# Reading a nanobody interface with a 4Fe-4S Wbl-type protein

Our target is a 4Fe-4S Wbl-type domain-containing protein from Nocardiopsaceae, possibly just one domain of it: MDPREMTNRQLGDVLLATTRPCASSPELFFATDDETESARRMREQAASVLCAECPARRLCFEYATRTEPEHGFWAGCTAEEIRMFNQLGEVA

Our starting binder is a 118-residue nanobody: QVKLEESGGGLVQAGGSLRLSCAASGSTSSIGMMGWFRQAPGKEREFVADIIILFGRTYYADSVKGRFTIYRDNYKNTVYLQMNSLKPEDTAVYYCNAYRNRAGYDYWGQGTQVTVSS

Predicted structure:
Amino acid sequence: MDPREMTNRQLGDVLLATTRPCASSPELFFATDDETESARRMREQAASVLCAECPARRLCFEYATRTEPEHGFWAGCTAEEIRMFNQLGEVA
Amino acid sequence: QVKLEESGGGLVQAGGSLRLSCAASGSTSSIGMMGWFRQAPGKEREFVADIIILFGRTYYADSVKGRFTIYRDNYKNTVYLQMNSLKPEDTAVYYCNAYRNRAGYDYWGQGTQVTVSS
Repeated sequence: MDPREMTNRQLGDVLLATTRPCASSPELFFATDDETESARRMREQAASVLCAECPARRLCFEYATRTEPEHGFWAGCTAEEIRMFNQLGEVA
Repeated sequence: QVKLEESGGGLVQAGGSLRLSCAASGSTSSIGMMGWFRQAPGKEREFVADIIILFGRTYYADSVKGRFTIYRDNYKNTVYLQMNSLKPEDTAVYYCNAYRNRAGYDYWGQGTQVTVSS
């Protein structure tokens, strides 16, 4: 199914049904309250490796740009990077 | 609207190289990701490579890692796929794809044929 023909709920359901490397290492995808900058870089690098191998990466990117999650690491991008990407489309 | 124009396809011997180009025109400021897919006869279209335009992050299918390189021009309206060490199994129609943020729209080019002879 074409992602642009899916609702946010349908996209989420397809993502949950897809085998994703992040499901077995969820701690890599969310920061802790007291995380140092070096720990953040290491965590995000490790998460990025898993995202690069994820068969659902493009669907995950679509879901994140639509829903703009407040936290987490999505399809190789931080939540802030996702929002920055969307802000560039605002003038279109 | 966004329009995509591919070029650079052709016939090449195994071991050779080609560079594909995809030029985006129209309302391009909201394009966040561009990339390449390919479709061989009788097979489904498969992912080859893409690039997140704003950040320059690249991703590759396992079958092309180390041989293909995707990159963008300085104005971020054109992406290139440098294809080295080509194999007969790389033979396919290569489609440019652009993802427009927030609206969920994908745009596709009409495709360019790459044929790798043994």

The site is mostly helical. The target offers positive charges at R4, R57 and R58, negative ones at E62, E68 and E81, and a hydrophobic patch made of F61, M84, F85 and L88. The binder meets it mainly through its three CDR loops. Numbering runs sequentially along each chain rather than following an antibody scheme.

Every structure and outcome here is computed, and none is measured in a laboratory. We compare each mutant with the working design, the best so far, and keep its changes only if it is predicted to do better.

## Mutant 1

How does the S30→T, N97→W, G104→Q mutant compare with the working design in affinity?

Prediction: It falls short.

No reliable pose emerges. CDR3's N97 normally hydrogen-bonds to target R58, and tryptophan replaces that small polar group with a bulky ring. Binder S30 and G104 only graze the target, though losing glycine may also constrain CDR3.

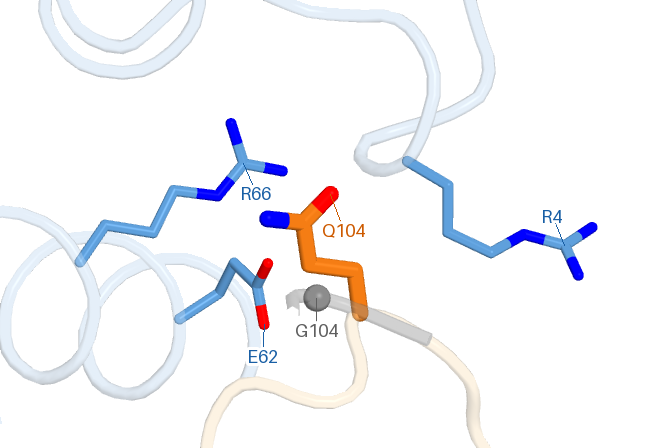
G104→Q near target R4, E62 and R66, with the old side chain gray, the new one orange and target residues blue. In every panel, a dashed line is a polar contact in that particular model; the text counts only contacts that most of the models share.

## Mutant 2

What is the effect of N101→M and R102→T on binding?

Prediction: Negative.

In CDR3, N101 hydrogen-bonds to target N86 and the F85 backbone, while R102 forms a salt bridge with target E68. Methionine lacks the amide and threonine the charge, which may be why the model cannot place this mutant with confidence.

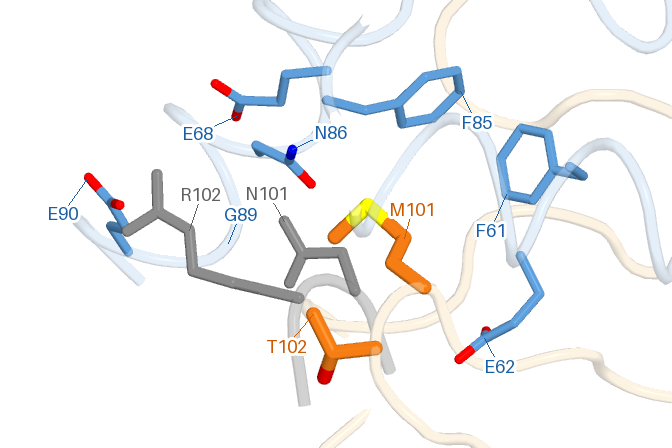
N101→M and R102→T near target E68, F85 and N86.

## Mutant 3

After I52→P, Y59→D and D106→W, does the binder attach better?

Prediction: No, it attaches less well.

The pose becomes uncertain. CDR2's Y59 rests against target A52 and R57, and aspartate gives up that broad surface. Binder I52 and D106 make only glancing contact, but proline at 52 could distort CDR2.

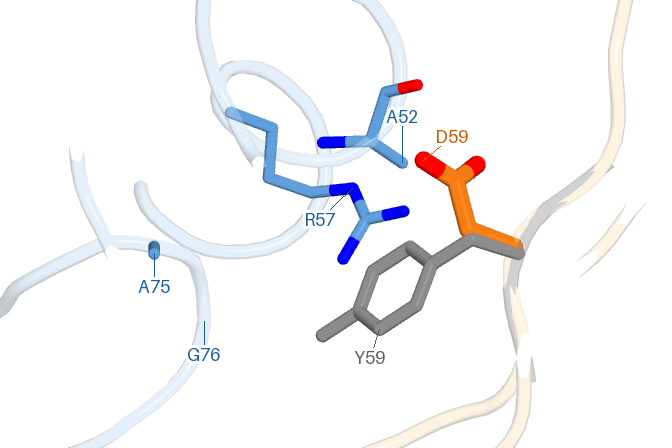
Y59→D, overlaid on the earlier pose, near target A52 and R57.

## Mutant 4

Do L54→M and N97→S bring a gain in affinity?

Prediction: No, they reduce it.

Both look mild, yet no dependable pose results. CDR2's L54 lies against target F85 and L88, where flexible methionine may fit less snugly. Serine at binder 97 may be too short to reach target R58.

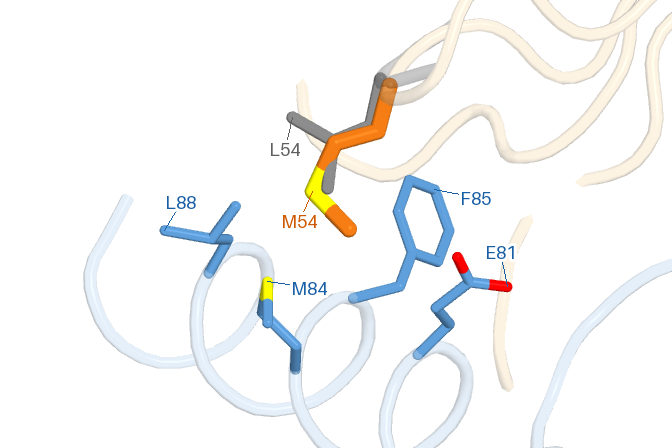
L54→M near target M84, F85 and L88.

## Mutant 5

A colleague thinks the M33→W, Y99→H, Y105→D mutant binds more poorly. Do you agree?

Prediction: Yes, binding is weaker.

Three packing contacts are altered together: binder M33 with target F61, binder Y99 with target F61 and E62, and binder Y105 with target R4. Tryptophan may crowd the first, while histidine and aspartate offer the others less surface. The resulting pose is too doubtful to tell us which matters.

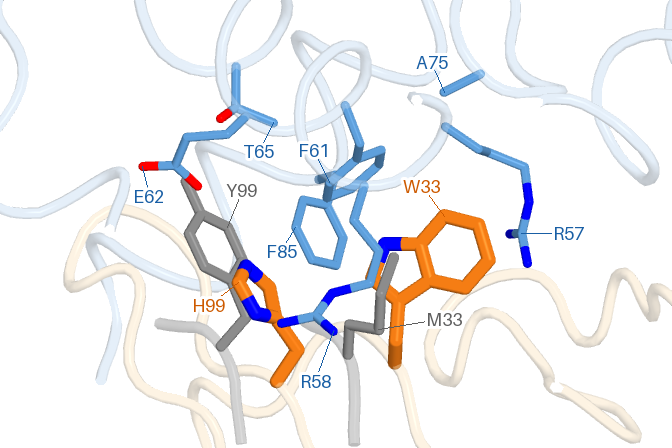
Y99→H and M33→W near target R58, F61 and E62.

## Mutant 6

Where does D50→P, L54→M, N101→D stand against the working design?

Prediction: It binds less well.

CDR2's D50 forms salt bridges with both target R57 and R58, and proline can form neither. Aspartate at binder 101 also loses the amide's ability to donate a hydrogen bond to the target F85 backbone. No convincing complex appears.

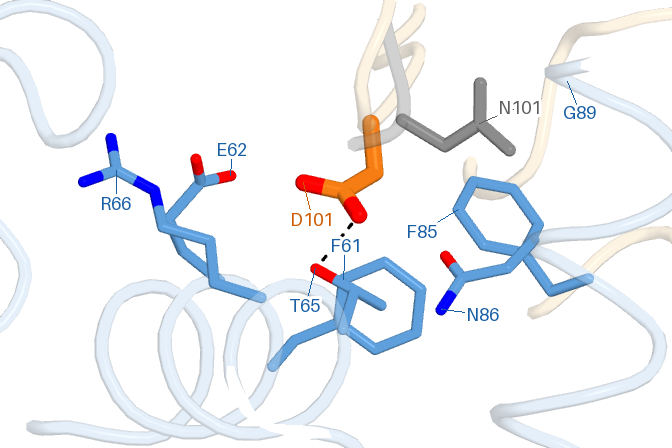
N101→D near target E62, F85 and N86.

## Mutant 7

What effect do Y59→P, R102→K and Y105→W have on binding?

Prediction: About neutral.

The pose shifts. Binder P59 meets target S48 and V49 instead of A52 and R57. Binder K102 pairs with target E90 instead of E68, and W105 still lies against target R4.

Binder F37, D50 and N97 all lose hold of target R58. In apparent compensation, framework F47 reaches target A52 and E53, and the binder's R57 pairs with target E44. The trade brings no clear gain, so we keep the starting design.

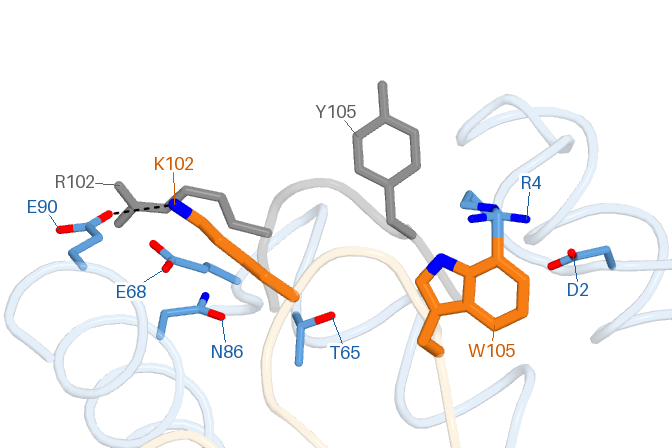
R102→K and Y105→W near target R4, E68 and E90.

## Mutant 8

Does the binder hold on better with Y59→D and Y105→M?

Prediction: No, less well.

Two aromatic rings go, one against target A52 and R57 and one against target R4, and the model settles on no pose. Since the proline mutant holds up, losing Y59 is not an explanation by itself.

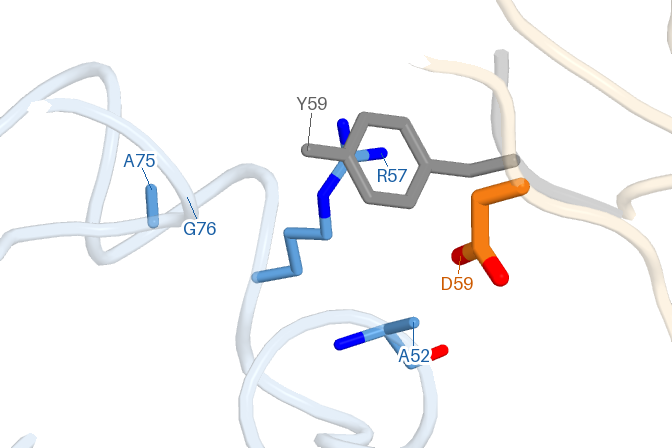
Y59→D near target A52, R57 and G76.

## Mutant 9

Is G32→K with N97→D an affinity-raising pair?

Prediction: No, affinity is essentially unchanged.

CDR1's G32 scarcely reaches target F85, whereas lysine lays its chain along F61 and F85. Binder D97 turns the hydrogen bond with target R58 into a salt bridge. However, binder Y99 loses its hydrogen bond to target E62, and N101 stops packing against target F85. The gains and losses seem to cancel, and neither change is kept.

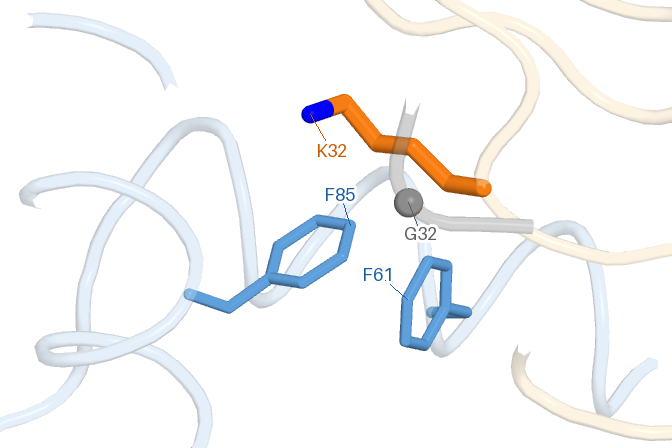
G32→K near target F61 and F85.

## Mutant 10

Is it true that S30→G, D50→S and L54→A weaken binding?

Prediction: Yes, they do.

All three side chains shrink, and the pose is left unresolved. Serine cannot neutralize target R57 and R58, and alanine probably leaves a gap beside target F85 and L88.

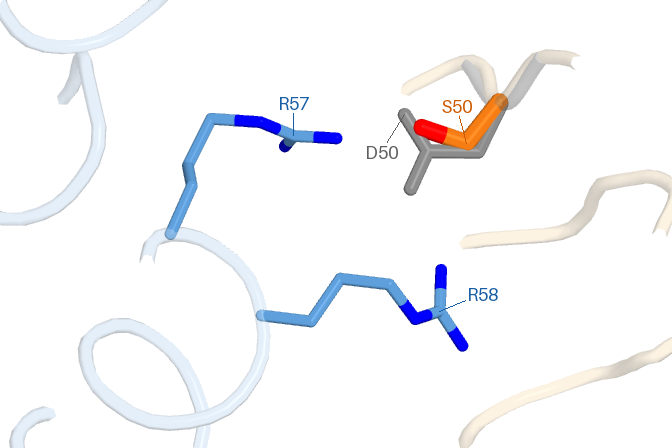
D50→S, overlaid on the earlier pose, near target R57 and R58.

## Mutant 11

How does G32→R, M33→F, D50→V measure up to the working design?

Prediction: Its affinity is lower.

Valine removes the acid facing target R57 and R58, while CDR1 gains bulk near target F61 and F85. No trustworthy pose is found. Lysine fits at binder 32, so the lost charge or the rigid ring at 33 seems a likelier cause than arginine's length.

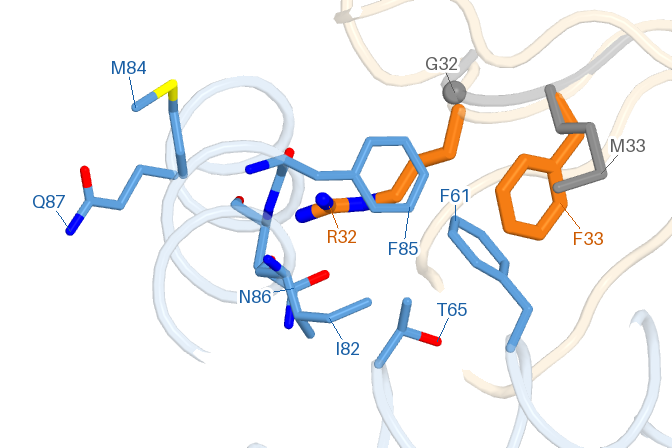
M33→F and G32→R, overlaid on the earlier pose, near target F61 and F85.

## Mutant 12

Which way do G32→L, Y59→L and G104→R move binding?

Prediction: Downward.

Leucine replaces the ring lying on target A52 and R57. Two binder glycines that hardly touch the target also gain side chains, and arginine at 104 could be repelled by target R4. Without a credible pose, the cause stays open.

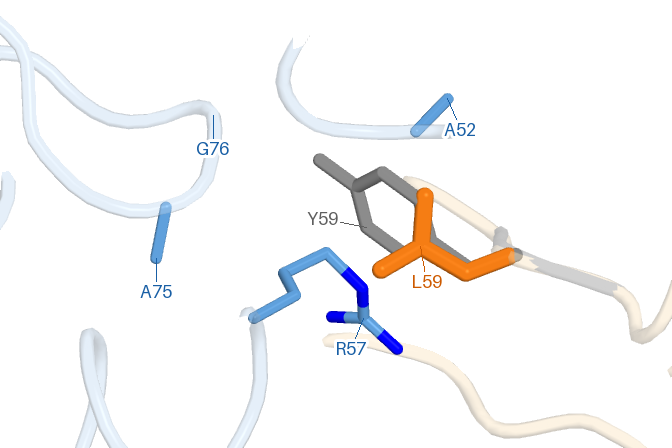
Y59→L, overlaid on the earlier pose, near target A52 and R57.

## Mutant 13

With S30→W, R57→K and Y99→L, does the binder attach more firmly?

Prediction: Yes, it attaches better.

CDR1's W30 packs against target G89, which serine only brushes. The binder's K57 preserves arginine's salt bridge to target E81 and hydrogen bond to the G76 backbone. Binder L99 stays against target F61 and E62 but gives up the hydrogen bond to E62, and N101 gains contact with target T65.

Added packing plausibly outweighs the lost bond, though no single change can claim the credit. All three enter the working design.

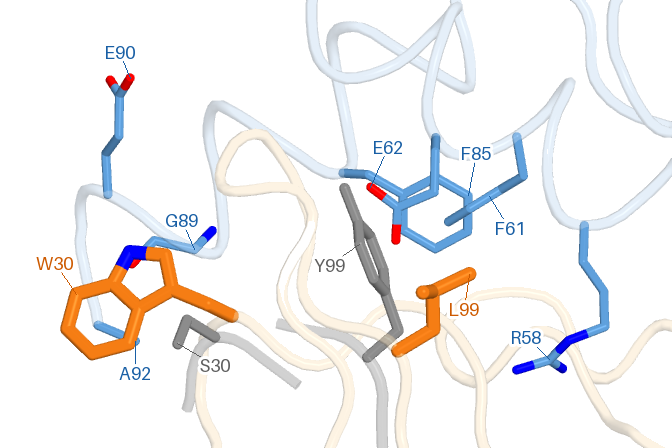
Y99→L and S30→W near target F61, E62 and G89.

## Mutant 14

Do G32→L, F55→Y and L99→G improve affinity?

Prediction: No, they reduce it sharply.

Glycine strips away the side chain covering target F61 and E62. CDR2's F55 sits against target E81, M84 and F85, where an added hydroxyl may be hard to accommodate. The model finds no secure placement.

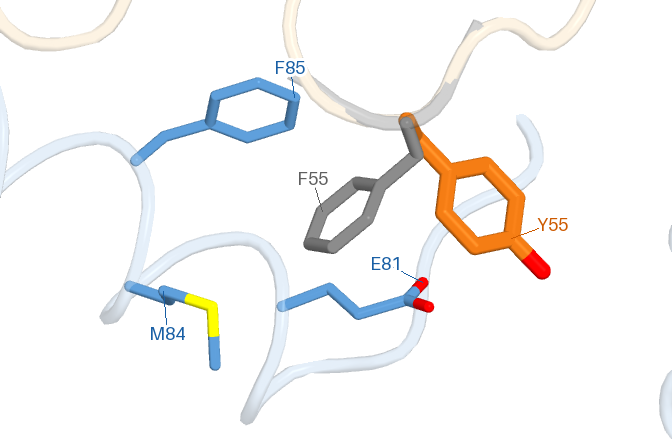
F55→Y, overlaid on the earlier pose, near target E81, M84 and F85.

## Mutant 15

Suppose someone expects poorer binding from F55→H, R100→F and R102→S. Would you agree?

Prediction: Yes, binding is poorer.

Binder R102 now pairs with both target E68 and E90, which serine cannot do. Histidine makes the contact with target M84 and F85 more polar, while binder R100 has little contact to lose. The pose is again in doubt.

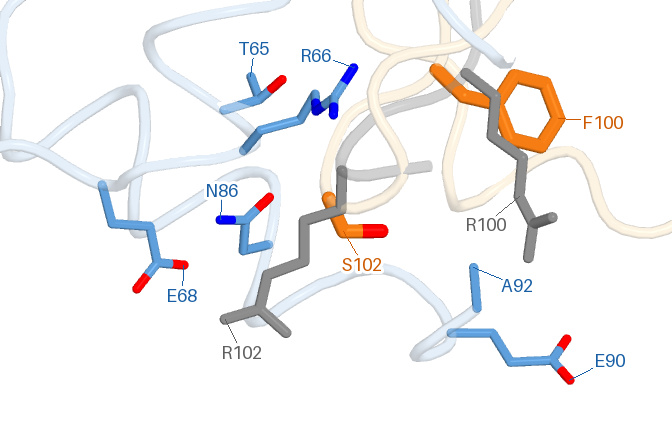
R102→S and R100→F near target E68, N86 and E90.

## Mutant 16

How does D50→F, L99→A, R102→E compare with the working design?

Prediction: It falls far short.

The binder loses its acid beside target R57 and R58, and most of its side chain against target F61 and E62. It also presents a negative charge to target E68 and E90. Any of these could explain why no firm pose emerges.

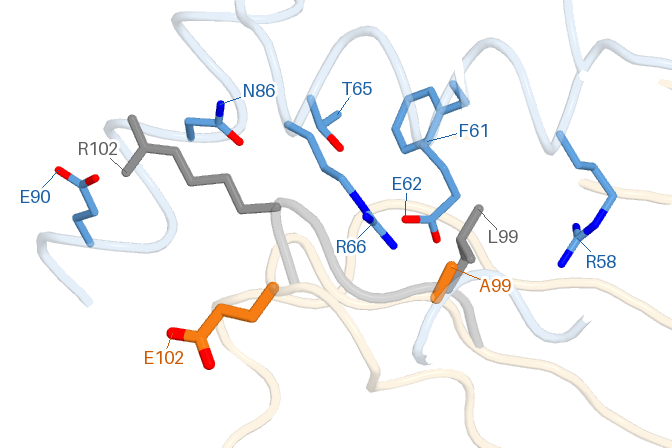
R102→E and L99→A, overlaid on the earlier pose, near target F61, E62 and E90.

## Mutant 17

What do L99→F and N101→Q do for binding?

Prediction: The effect is strongly positive.

Binder F99 keeps contact with target E62 but leaves F61. Q101, one methylene longer than asparagine, gives up the hydrogen bond to target N86 and packs against F61, T65 and F85. Binder W30 gains target F85 and N86, and F55 gains target C77, while R102 loses its contacts with target T65 and N86.

Broader cover of the hydrophobic patch is a likely reason. We carry both changes forward.

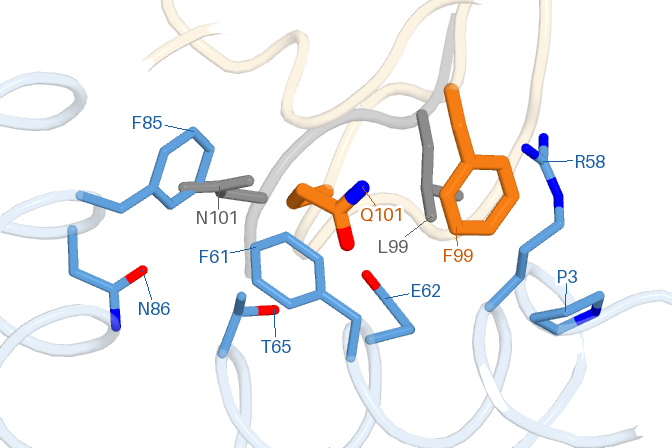
N101→Q and L99→F near target F61, E62, T65 and F85.

## Mutant 18

After A103→T, Y105→H and D106→E, is the attachment stronger?

Prediction: Yes, it is stronger.

In CDR3, H105 keeps the packing against target R4 and adds a hydrogen bond. E106 forms a salt bridge with target R58, which the shorter aspartate hardly reaches, while T103 remains peripheral. Binder F99 also gains target R58, although G104 loses a backbone hydrogen bond with target R4.

Better pairing with the two arginines probably helps. All three changes join the working design.

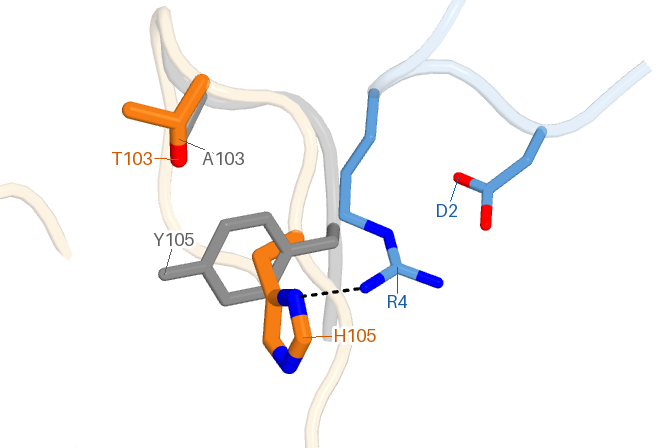
A103→T and Y105→H near target D2 and R4.

## Mutant 19

Do S29→G and R102→P yield a gain in affinity?

Prediction: No, affinity drops steeply.

Binder S29 only skims target A92, but R102 now lies against target R66 and hydrogen-bonds through its backbone to target E62. Proline has no backbone NH to donate and restricts the loop, which may explain the absence of a reliable pose.

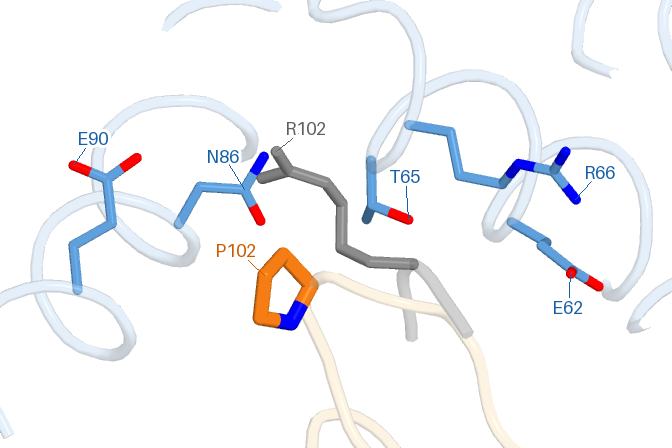
R102→P near target E62, T65 and R66.

## What does this target want?

The best design is mutant 18, with a confidently modelled interface and predicted binding far better than the start: QVKLEESGGGLVQAGGSLRLSCAASGSTSWIGMMGWFRQAPGKEREFVADIIILFGKTYYADSVKGRFTIYRDNYKNTVYLQMNSLKPEDTAVYYCNAFRQRTGHEYWGQGTQVTVSS

It differs from the start by S30→W, R57→K, Y99→F, N101→Q, A103→T, Y105→H and D106→E.

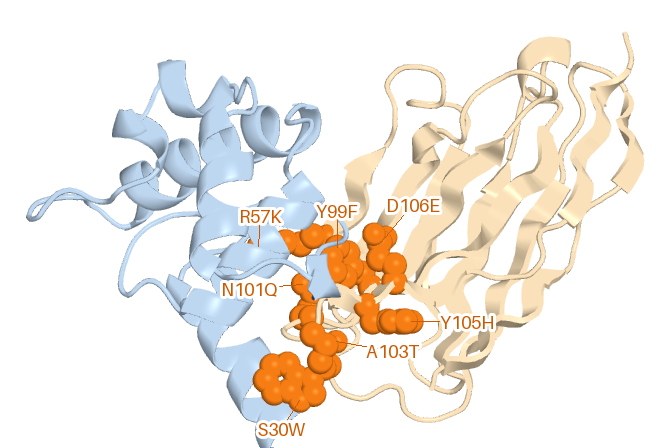
The final complex, with the target pale blue, the binder pale orange and side chains that differ from the start as orange spheres.

Because every mutant combines changes, the lessons about individual positions are inferences. The predictions favor acids at binder 50 and 106 and a small polar partner at 97, facing the target's R57 and R58 pair. They favor histidine at 105 against target R4, and a positive charge at binder 57 for target E81.

They also favor broad packing. Binder M33, I52, L54, F55 and Q101 cover the patch formed by target F61, M84, F85 and L88, and W30 extends that cover to target G89 and E90. Position 99 suits a substantial hydrophobic side chain, finally phenylalanine against target P3, R58 and E62.

What should we avoid? Mutants that remove the acid at binder 50, shrink 99 to alanine or glycine, replace L54 or F55, or put a neutral or acidic residue at 102 are all predicted to bind worse. The predictions favor keeping those features while extending side chains that sit just short of a partner.